The target is a restriction endonuclease type IV Mrr domain-containing protein.

Target sequence: MEGFKIKIKALTNEIIEISEMMGFKAVKELFTRDGARIDLAILKENEKILAIEFENSYKWIKQRVLYNAIKAHRDGFNRLWIVYPFNNKPLKNSWVGSFIEELGVEIEVVHPKEIGKKLKEFLKSL

Starting antibody Fv, numbered sequentially along each chain: VH: QVQLVQSGAEVKKPGASVKVSCKAFGYTFTKYYMHWVRQAPGQGLEWVGWIDPETGETRYAQKFQGRVTMTRDTSISTAYMELSRLRSDDTAVYYCARALEGDSPVTGSWGQGTMVTVSS VL: DIQMTQSPSSVSASVGDRVTIACQASQYIYDALNWYQQRPGKAPQLLIYAADDLASGVPSRFSGSGSGTDFTLTINSLQPEDFATYYCQQGLEYPLTFGGGTKLEIK

Predicted complex (target, then binder):
């Protein structure tokens, strides 16, 4: 448990540092209007740019990803990254993927080792 | 009921190739990765790789890269593993094993195994 | 590659005994630890996945615990059919890797 929390903290700090360096705001534990919580949100002048959720277990991962997509959608995010340390692809050939596409949320599963590079590339493209 | 039925035992000489088949029953073949795992006599388990039956995409353990080819025929729900340039230390039981869910790294159902003996 | 170390390599026990098997990963693997049972001459069978979830049809006398690097399989009240070899396997990274096995023998 302790090592798990340390890894999440380090990733969170990396995401915050990158976002702020590039002129964006990063908000930890953003509470939604309906009382749910988004792990990390990237904003620009109150525009909702990216929701980020950490998932560190493959137990019921499809259901948890669906829940995260619904949270992001209901709070006005149209892009969601699931930070997921396993090499399997939880959305591949899944019934959950089609429901998420219908919500209009662009979802990606991102490995922790790739988050820094991917975030820089994404924020630069804006 | 999920069932994986593998081809029969093979005896090969060094330098030859072997192709093991794994026919799937009781589920939608294209929805689950197929893993291949081998076990040398009296030894533990060693992961060889997987195939995504839907796309044909594969992943191999580095020690087999260049010698193993995994394929499938979706029309008969059958996965194949071919191992070339056989050596005596390739003697093992080769198992196919279906992912528990989709592309899960957990193998749920296993075939009965195919003994491959490589001897001069 | 992630190395999986099982201990003990073998254990001798009687019907009705409680047995504990340990598995240690060379690096942090979250809960990505699976257990397989292999009876002599048979294919392995999934016993436990994600550290502590019993596979379908597995008796409740089997349980798993642990997270991170240290994991345990416990068999309460051994039955004759439980004498087999047990393997742990990490599911975090490719190549998927197995422990060396623990052979459980009748005393």
């Amino acid at each position: 448990m302790e090592g798990f929390k340390i890894k999440i903290k380090a990733l969170t700090n990396e995401i915050i540092e990158i976002s702020e360096m590039m002129g964006f705001k990063a908000v930890k534990e953003l509470f939604t209007r309906d009382g749910a919580r988004i792990d990390l949100a990237i904003l620009k002048e109150n525009e909702k740019i990216l929701a980020i959720e950490f998932e560190n277990s493959y137990k019921w991962i499809k259901q948890r990803v669906l829940y995260n997509a619904i949270k992001a959608h209901r709070d006005g995010f149209n892009r969601l990254w699931i930070v997921y340390p396993f090499n399997n692809k939880p959305l591949k050939n899944s019934w959950v993927g089609s429901f998420i596409e219908e919500l209009g949320v662009e979802i990606e599963v991102v490995h922790p080792k790739e988050i820094g590079k991917k975030l820089k590339e994404f924020l630069k493209s804006l | 009921q999920v069932q994986l039925v593998q081809s029969g035992a093979e005896v090969k000489k060094p330098g030859a190739s072997v192709k093991v088949s794994c026919k799937a029953f009781g589920y939608t073949f294209t929805k689950y990765y197929m893993h291949w795992v081998r076990q040398a006599p009296g030894q533990g388990l060693e992961w060889v790789g997987w195939i995504d039956p839907e796309t044909g995409e594969t992943r191999y353990a580095q020690k087999f890269q260049g010698r193993v080819t995994m394929t499938r025929d979706t029309s008969i729900s059958t996965a194949y593993m071919e191992l070339s340039r056989l050596r005596s230390d390739d003697t093992a039981v080769y198992y196919c094993a279906r992912a528990l869910e989709g592309d899960s790294p957990v193998t749920g159902s296993w075939g009965q195994g195919t003994m491959v003996t490589v001897s001069s | 590659d992630i190395q999986m170390t099982q201990s003990p390599s073998s254990v001798s026990a009687s019907v009705g005994d409680r047995v504990t098997i340990a598995c240690q990963a060379s690096q942090y693997i979250y809960d990505a630890l699976n257990w397989y049972q292999q009876r002599p001459g048979k294919a392995p069978q999934l016993l436990i996945y994600a550290a502590d979830d019993l596979a379908s049809g597995v008796p409740s006398r089997f349980s798993g615990s642990g997270s991170g690097t240290d994991f345990t399989l416990t068999i309460n009240s051994l039955q004759p059919e439980d004498f087999a070899t047990y393997y742990c396997q990490q599911g975090l990274e490719y190549p998927l890797t197995f422990g060396g096995g623990t052979k459980l023998e009748i005393k």

All structures and binding effects described here are computed predictions, not measurements.

Round 1 makes the replacement VH D103→Q. The aspartate rests against target N88 and K89 and hydrogen-bonds to the K89 backbone. Compared with the start, the replacement is predicted to reduce affinity sharply. No reliable pose emerges, so we can only infer that aspartate's charge or shorter reach matters.

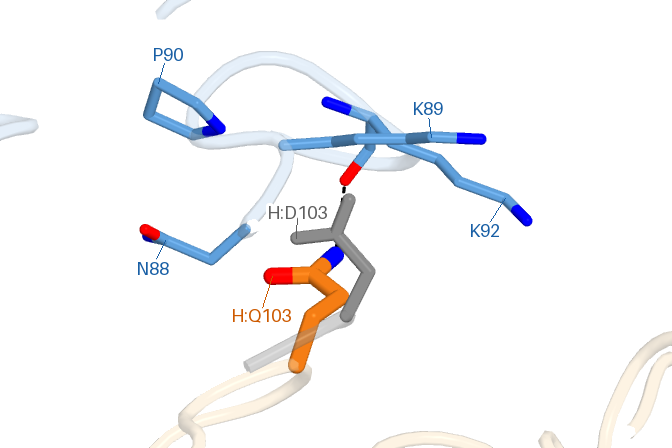
VH D103→Q, with the old side chain gray, the new one orange, and target N88, K89, P90 and K92 blue. Each close-up shows one of several predicted models, with close polar atoms joined by dashes; the text follows the consensus of the predictions, so the two can differ.

Round 2 tries VH T55→D in CDR-H2, where threonine only grazes target K92. With it in place, the binder is predicted to far outperform the start. D55 forms a salt bridge with K92, and VH D103 gains bonds to target K62 and N88. Another carboxylate beside the lysine probably improves the charge match. This design becomes the current lead.

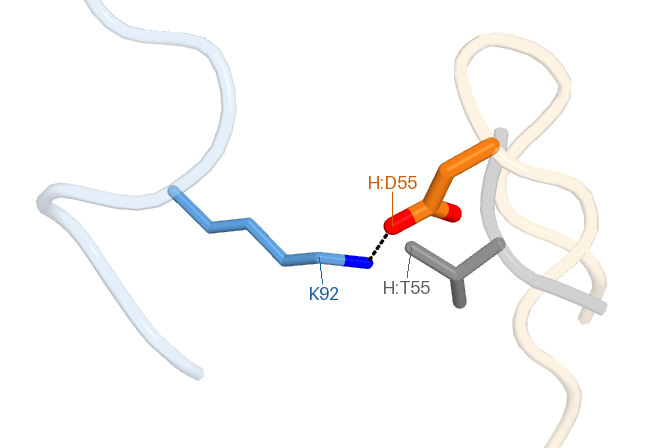
VH T55→D beside target K92.

Round 3 pairs VH P105→N with VL L92→F. The proline lies against target Y58 and N88, the leucine against P85 and F86. In the model, the pair seems to hurt binding. N105 loses Y58, F92 trades P85 for target F4, and the VH D55 salt bridge disappears. Either replacement could be responsible, and neither is kept.

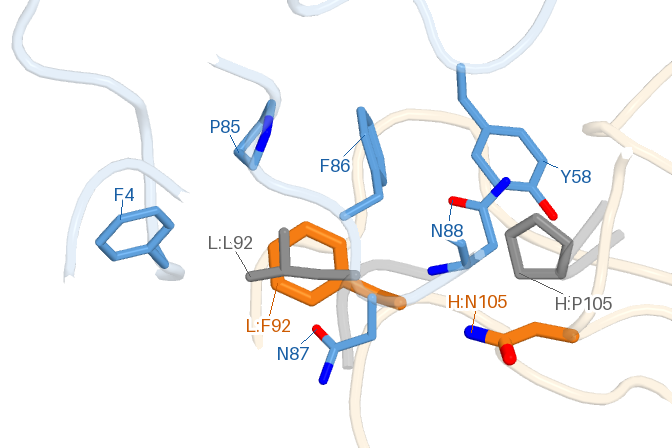
VL L92→F and VH P105→N with target F4, Y58 and P85 through N88.

Round 4 combines VL Y30→N and VL D52→Q. The tyrosine touches target N56, P85 and F86, while the aspartate pairs with K59. This sequence is expected to bind much more loosely than the current lead. Its pose is too uncertain to read, but giving up both an aromatic surface and a charge is a plausible cause.

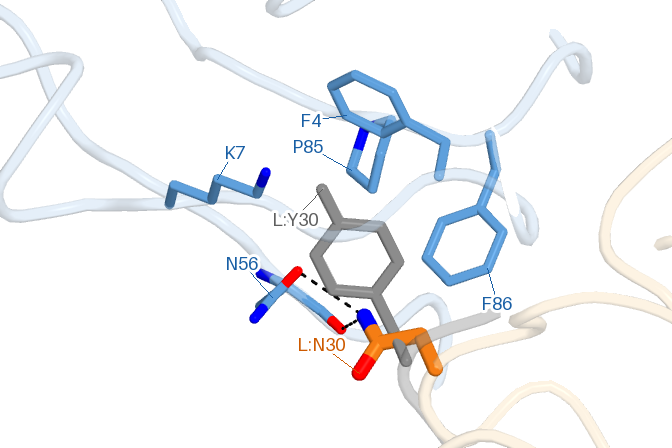
VL Y30→N with target F4, K7, N56, P85 and F86.

Round 5 makes VH D103→P and VL A32→G. The aspartate bonds to target K62, N88 and the K89 backbone, and the alanine meets Y58 and F86. Against the current lead, the pair is predicted to reduce affinity. P103 touches K89 and K92, with a backbone hydrogen bond to K89, while G32 hardly reaches its neighbors. The lost K62 salt bridge may matter, though this round cannot separate the replacements.

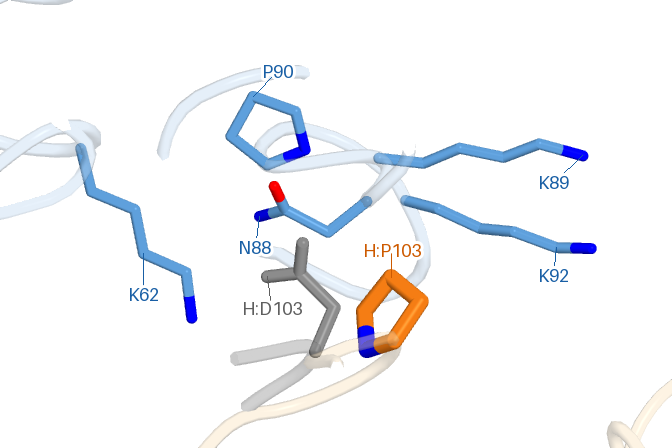
VH D103→P with target K62, N88, K89, P90 and K92.

Round 6 alters CDR-L3 with VL L92→S and VL Y94→L. L92 covers target P85 and F86, Y94 lies along N87, and both make backbone hydrogen bonds to N87. The modelled binder underperforms the current lead. S92 retains only F86, L94 just brushes N87, and both hydrogen bonds go. The smaller side chains probably hold this target loop less snugly.

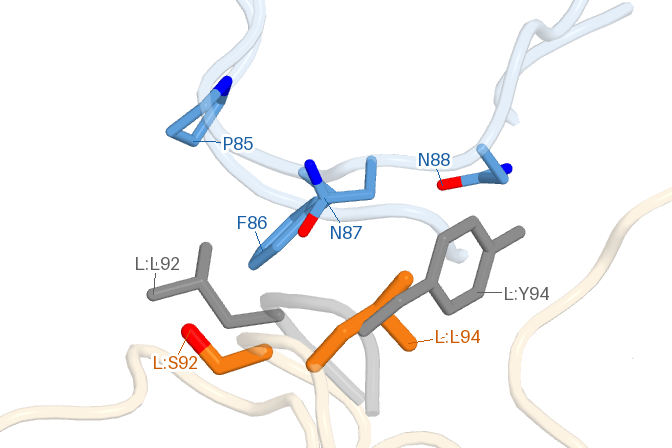
VL L92→S and Y94→L with target P85 through N88.

Round 7 tests VH D103→Y with VL N34→D. D103 engages target K62, N88 and K89, and N34 hydrogen-bonds to target Y58. The computed verdict is that binding suffers. Y103 reaches K92 and N93 instead, hydrogen-bonding to the latter, and D34 has no lasting contact. The new interactions apparently fail to repay the polar bonds lost.

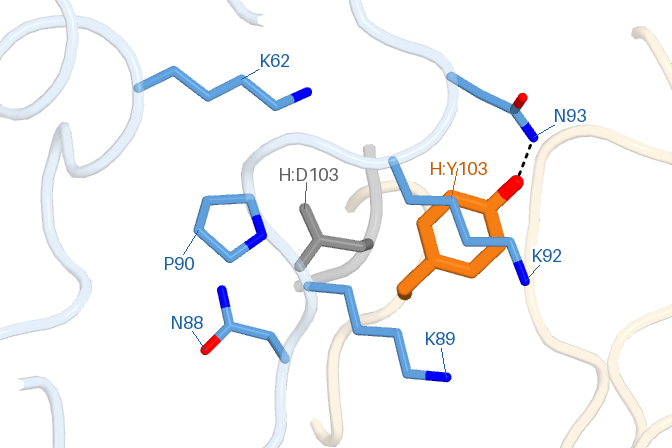
VH D103→Y with target K62, N88, K89, P90, K92 and N93.

Round 8 brings VL Y28→F and VL D53→S. The tyrosine skims target G3 and F4, and the aspartate forms a salt bridge with K59. This sequence is predicted to bind more tightly, and it becomes the current lead. F28 settles against target K5, and S53 hydrogen-bonds to K59. Perhaps the ring sits better without its hydroxyl, or serine suffices because VL D52 already pairs with K59. Neither replacement can take sole credit.

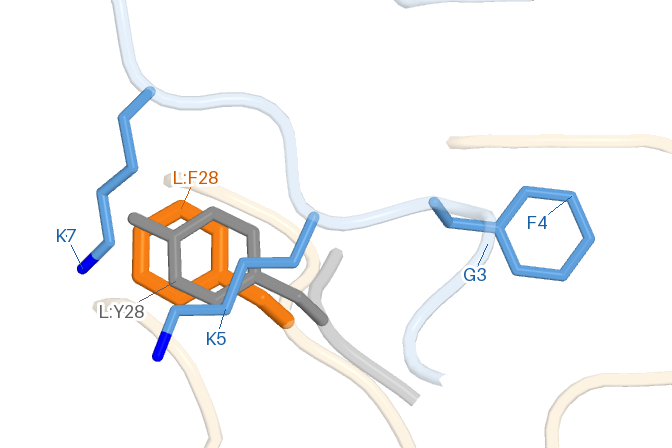
VL Y28→F with target G3, F4, K5 and K7.

Round 9 tries VL L92→Y, where leucine contacts target P85, F86 and the N87 backbone. Compared with the current lead, it is predicted to reduce affinity greatly. Tyrosine keeps all those contacts and adds target F4, so the contacts do not explain the loss. Notice that touching more of the target need not mean fitting it better.

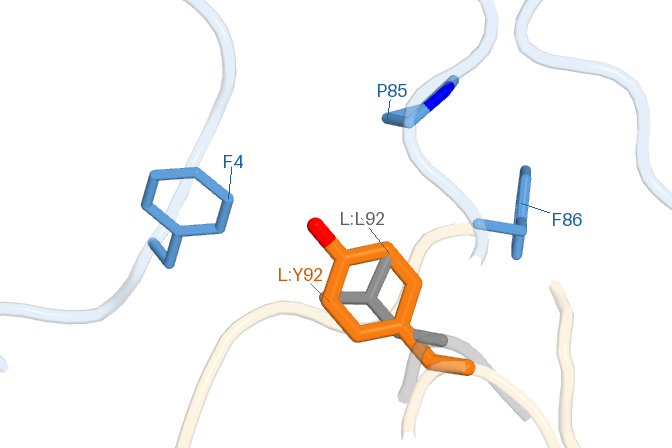
VL L92→Y with target F4, P85 and F86.

Round 10 makes VH P105→D, replacing the CDR-H3 ring that sits on target Y58 and N88. With aspartate there, the binder is expected to fall behind the current lead. D105 only skirts Y58, N87 and N88, and CDR-H2 loses contacts with target K92 and N93. A carboxylate is probably a poor substitute for a rigid, nonpolar ring beside tyrosine.

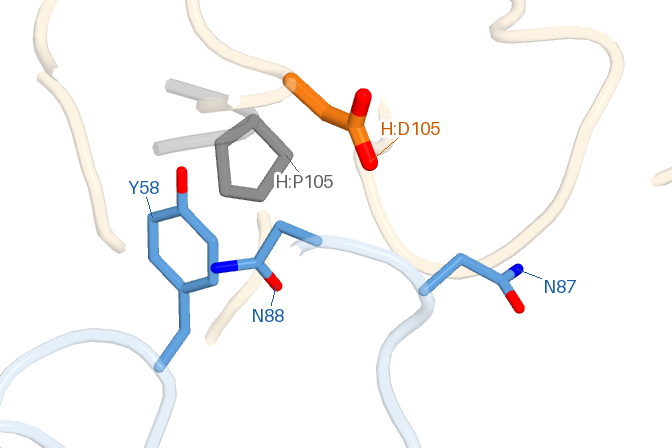
VH P105→D with target Y58, N87 and N88.

Round 11 tests VH E57→N. The glutamate forms salt bridges with both target K89 and K92. In the prediction, the replacement seems to hurt binding badly. N57 finds no stable partner, and VH D103 loses its bonds to target K62 and N88. Spanning two lysines likely takes length and negative charge, and asparagine gives up both.

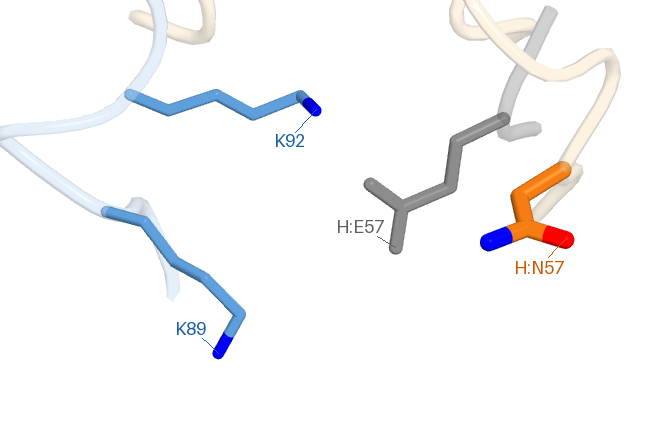
VH E57→N with target K89 and K92.

Round 12 revisits the proline on target Y58 and N88 with VH P105→L. The sequence is computed to bind more loosely than the current lead. L105 keeps N88 but exchanges packing against Y58 for a backbone hydrogen bond. Salt bridges form elsewhere, while that of VH D55 is lost. Nonpolar character alone seems insufficient, which suggests that proline's shape matters.

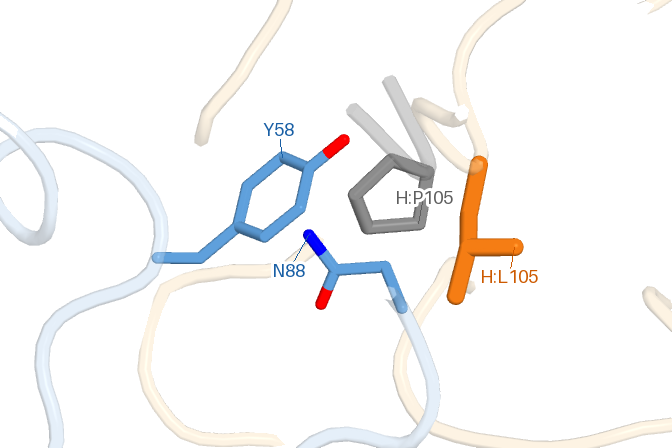
VH P105→L with target Y58 and N88.

Round 13 changes CDR-L1 with VL F28→I and VL Y30→F. F28 touches target K5, while Y30 lies against N56 and P85 and hydrogen-bonds to the I6 backbone. The pair is predicted to lower affinity far below that of the current lead. Both new residues contact target F4, and F30 keeps N56 and P85, but the K5 and I6 contacts vanish. The missing hydroxyl at 30, the missing ring at 28, or both may be the cause.

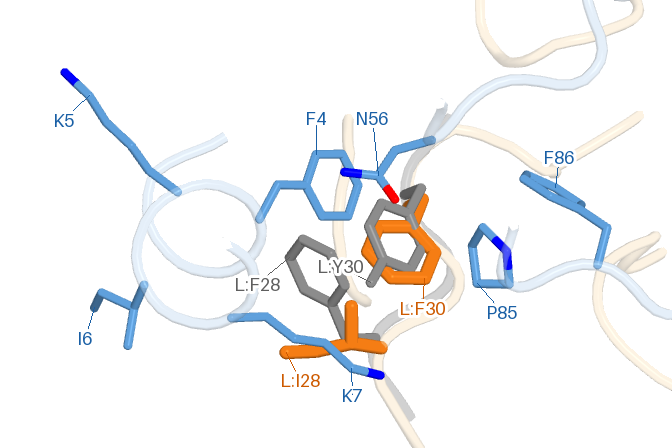
VL F28→I and Y30→F with target F4 through K7, N56, P85 and F86.

Round 14 takes VL A32→G alone, removing a methyl group that touches target Y58. With glycine in place, the binder is predicted to outperform the current lead, and it takes over that role. G32 makes only faint contact with Y58 and F86, so no new interaction explains the gain; extra room or backbone freedom might. This points to VH D103→P as the likelier liability in round 5, although the background differed.

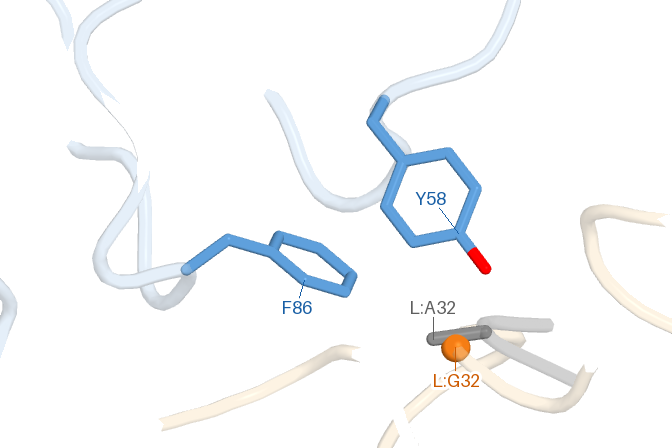
VL A32→G with target Y58 and F86.

Round 15 pairs VL F28→R with VL L92→V. F28 now lies against target G3, F4 and K7, and L92 against P85 and F86. The modelled effect is a heavy loss of binding. R28 holds no steady contact, V92 loses P85, and VL Y30 loses K7. Arginine may be unwelcome near that lysine, and valine may be too short.

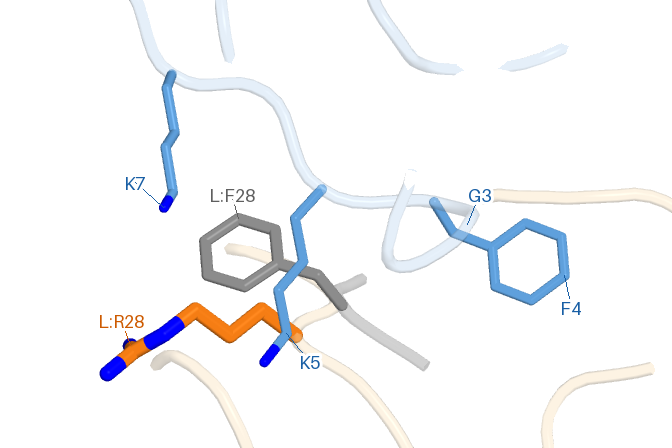
VL F28→R with target G3, F4, K5 and K7.

Round 16 combines VH P105→G and VL S53→F. The proline contacts target Y58 and N88, and the serine hydrogen-bonds to K59. This sequence is expected to bind more loosely than the current lead. The binder shifts, with G105 scarcely reaching N88 and F53 leaning on target K59 and W60. VH D55 and E57 lose their bridges to target K92, while VH E54 gains one. A looser loop or the added bulk could drive the movement.

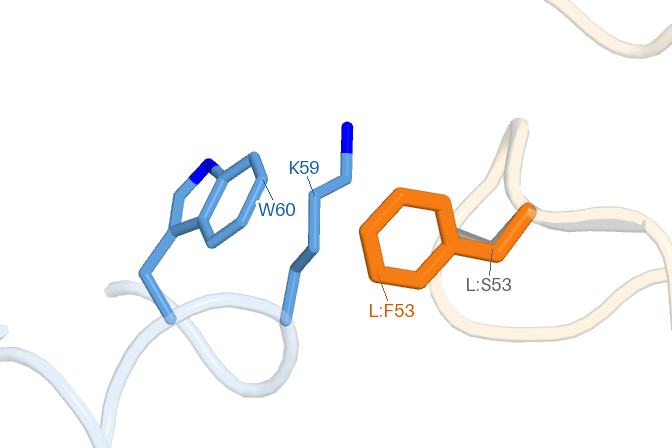
VL S53→F with target K59 and W60, the old binder overlaid on the new pose.

The best design overall comes from round 14. It carries VH T55→D with VL Y28→F, A32→G and D53→S, and is predicted to bind far better than the start.

Final sequence: VH: QVQLVQSGAEVKKPGASVKVSCKAFGYTFTKYYMHWVRQAPGQGLEWVGWIDPEDGETRYAQKFQGRVTMTRDTSISTAYMELSRLRSDDTAVYYCARALEGDSPVTGSWGQGTMVTVSS VL: DIQMTQSPSSVSASVGDRVTIACQASQFIYDGLNWYQQRPGKAPQLLIYAADSLASGVPSRFSGSGSGTDFTLTINSLQPEDFATYYCQQGLEYPLTFGGGTKLEIK

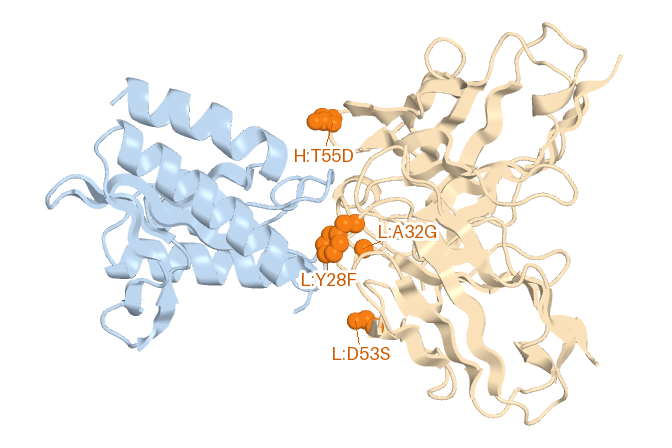
The whole final complex, with the target pale blue, the binder pale orange and side chains that differ from the start as orange spheres.

For this target, the predictions favor acidic side chains facing its lysines: VH D52, D55 and E57 around K92, with E57 also reaching K89, VH D103 at K62, and VL D52 at K59. Beside that last pair, a neutral serine serves at VL 53.

They also favor closely fitted packing: proline at VH 105 against target Y58, leucine at VL 92 against P85 and F86, and tiny glycine at VL 32. Aromatic rings at VL 28, 30 and 94 and the hydrogen bond from VL N34 to Y58 look worth keeping, although that evidence comes from paired replacements. Avoid neutralizing VH E57 or D103, giving up VH P105, or putting an aromatic ring at VL 92.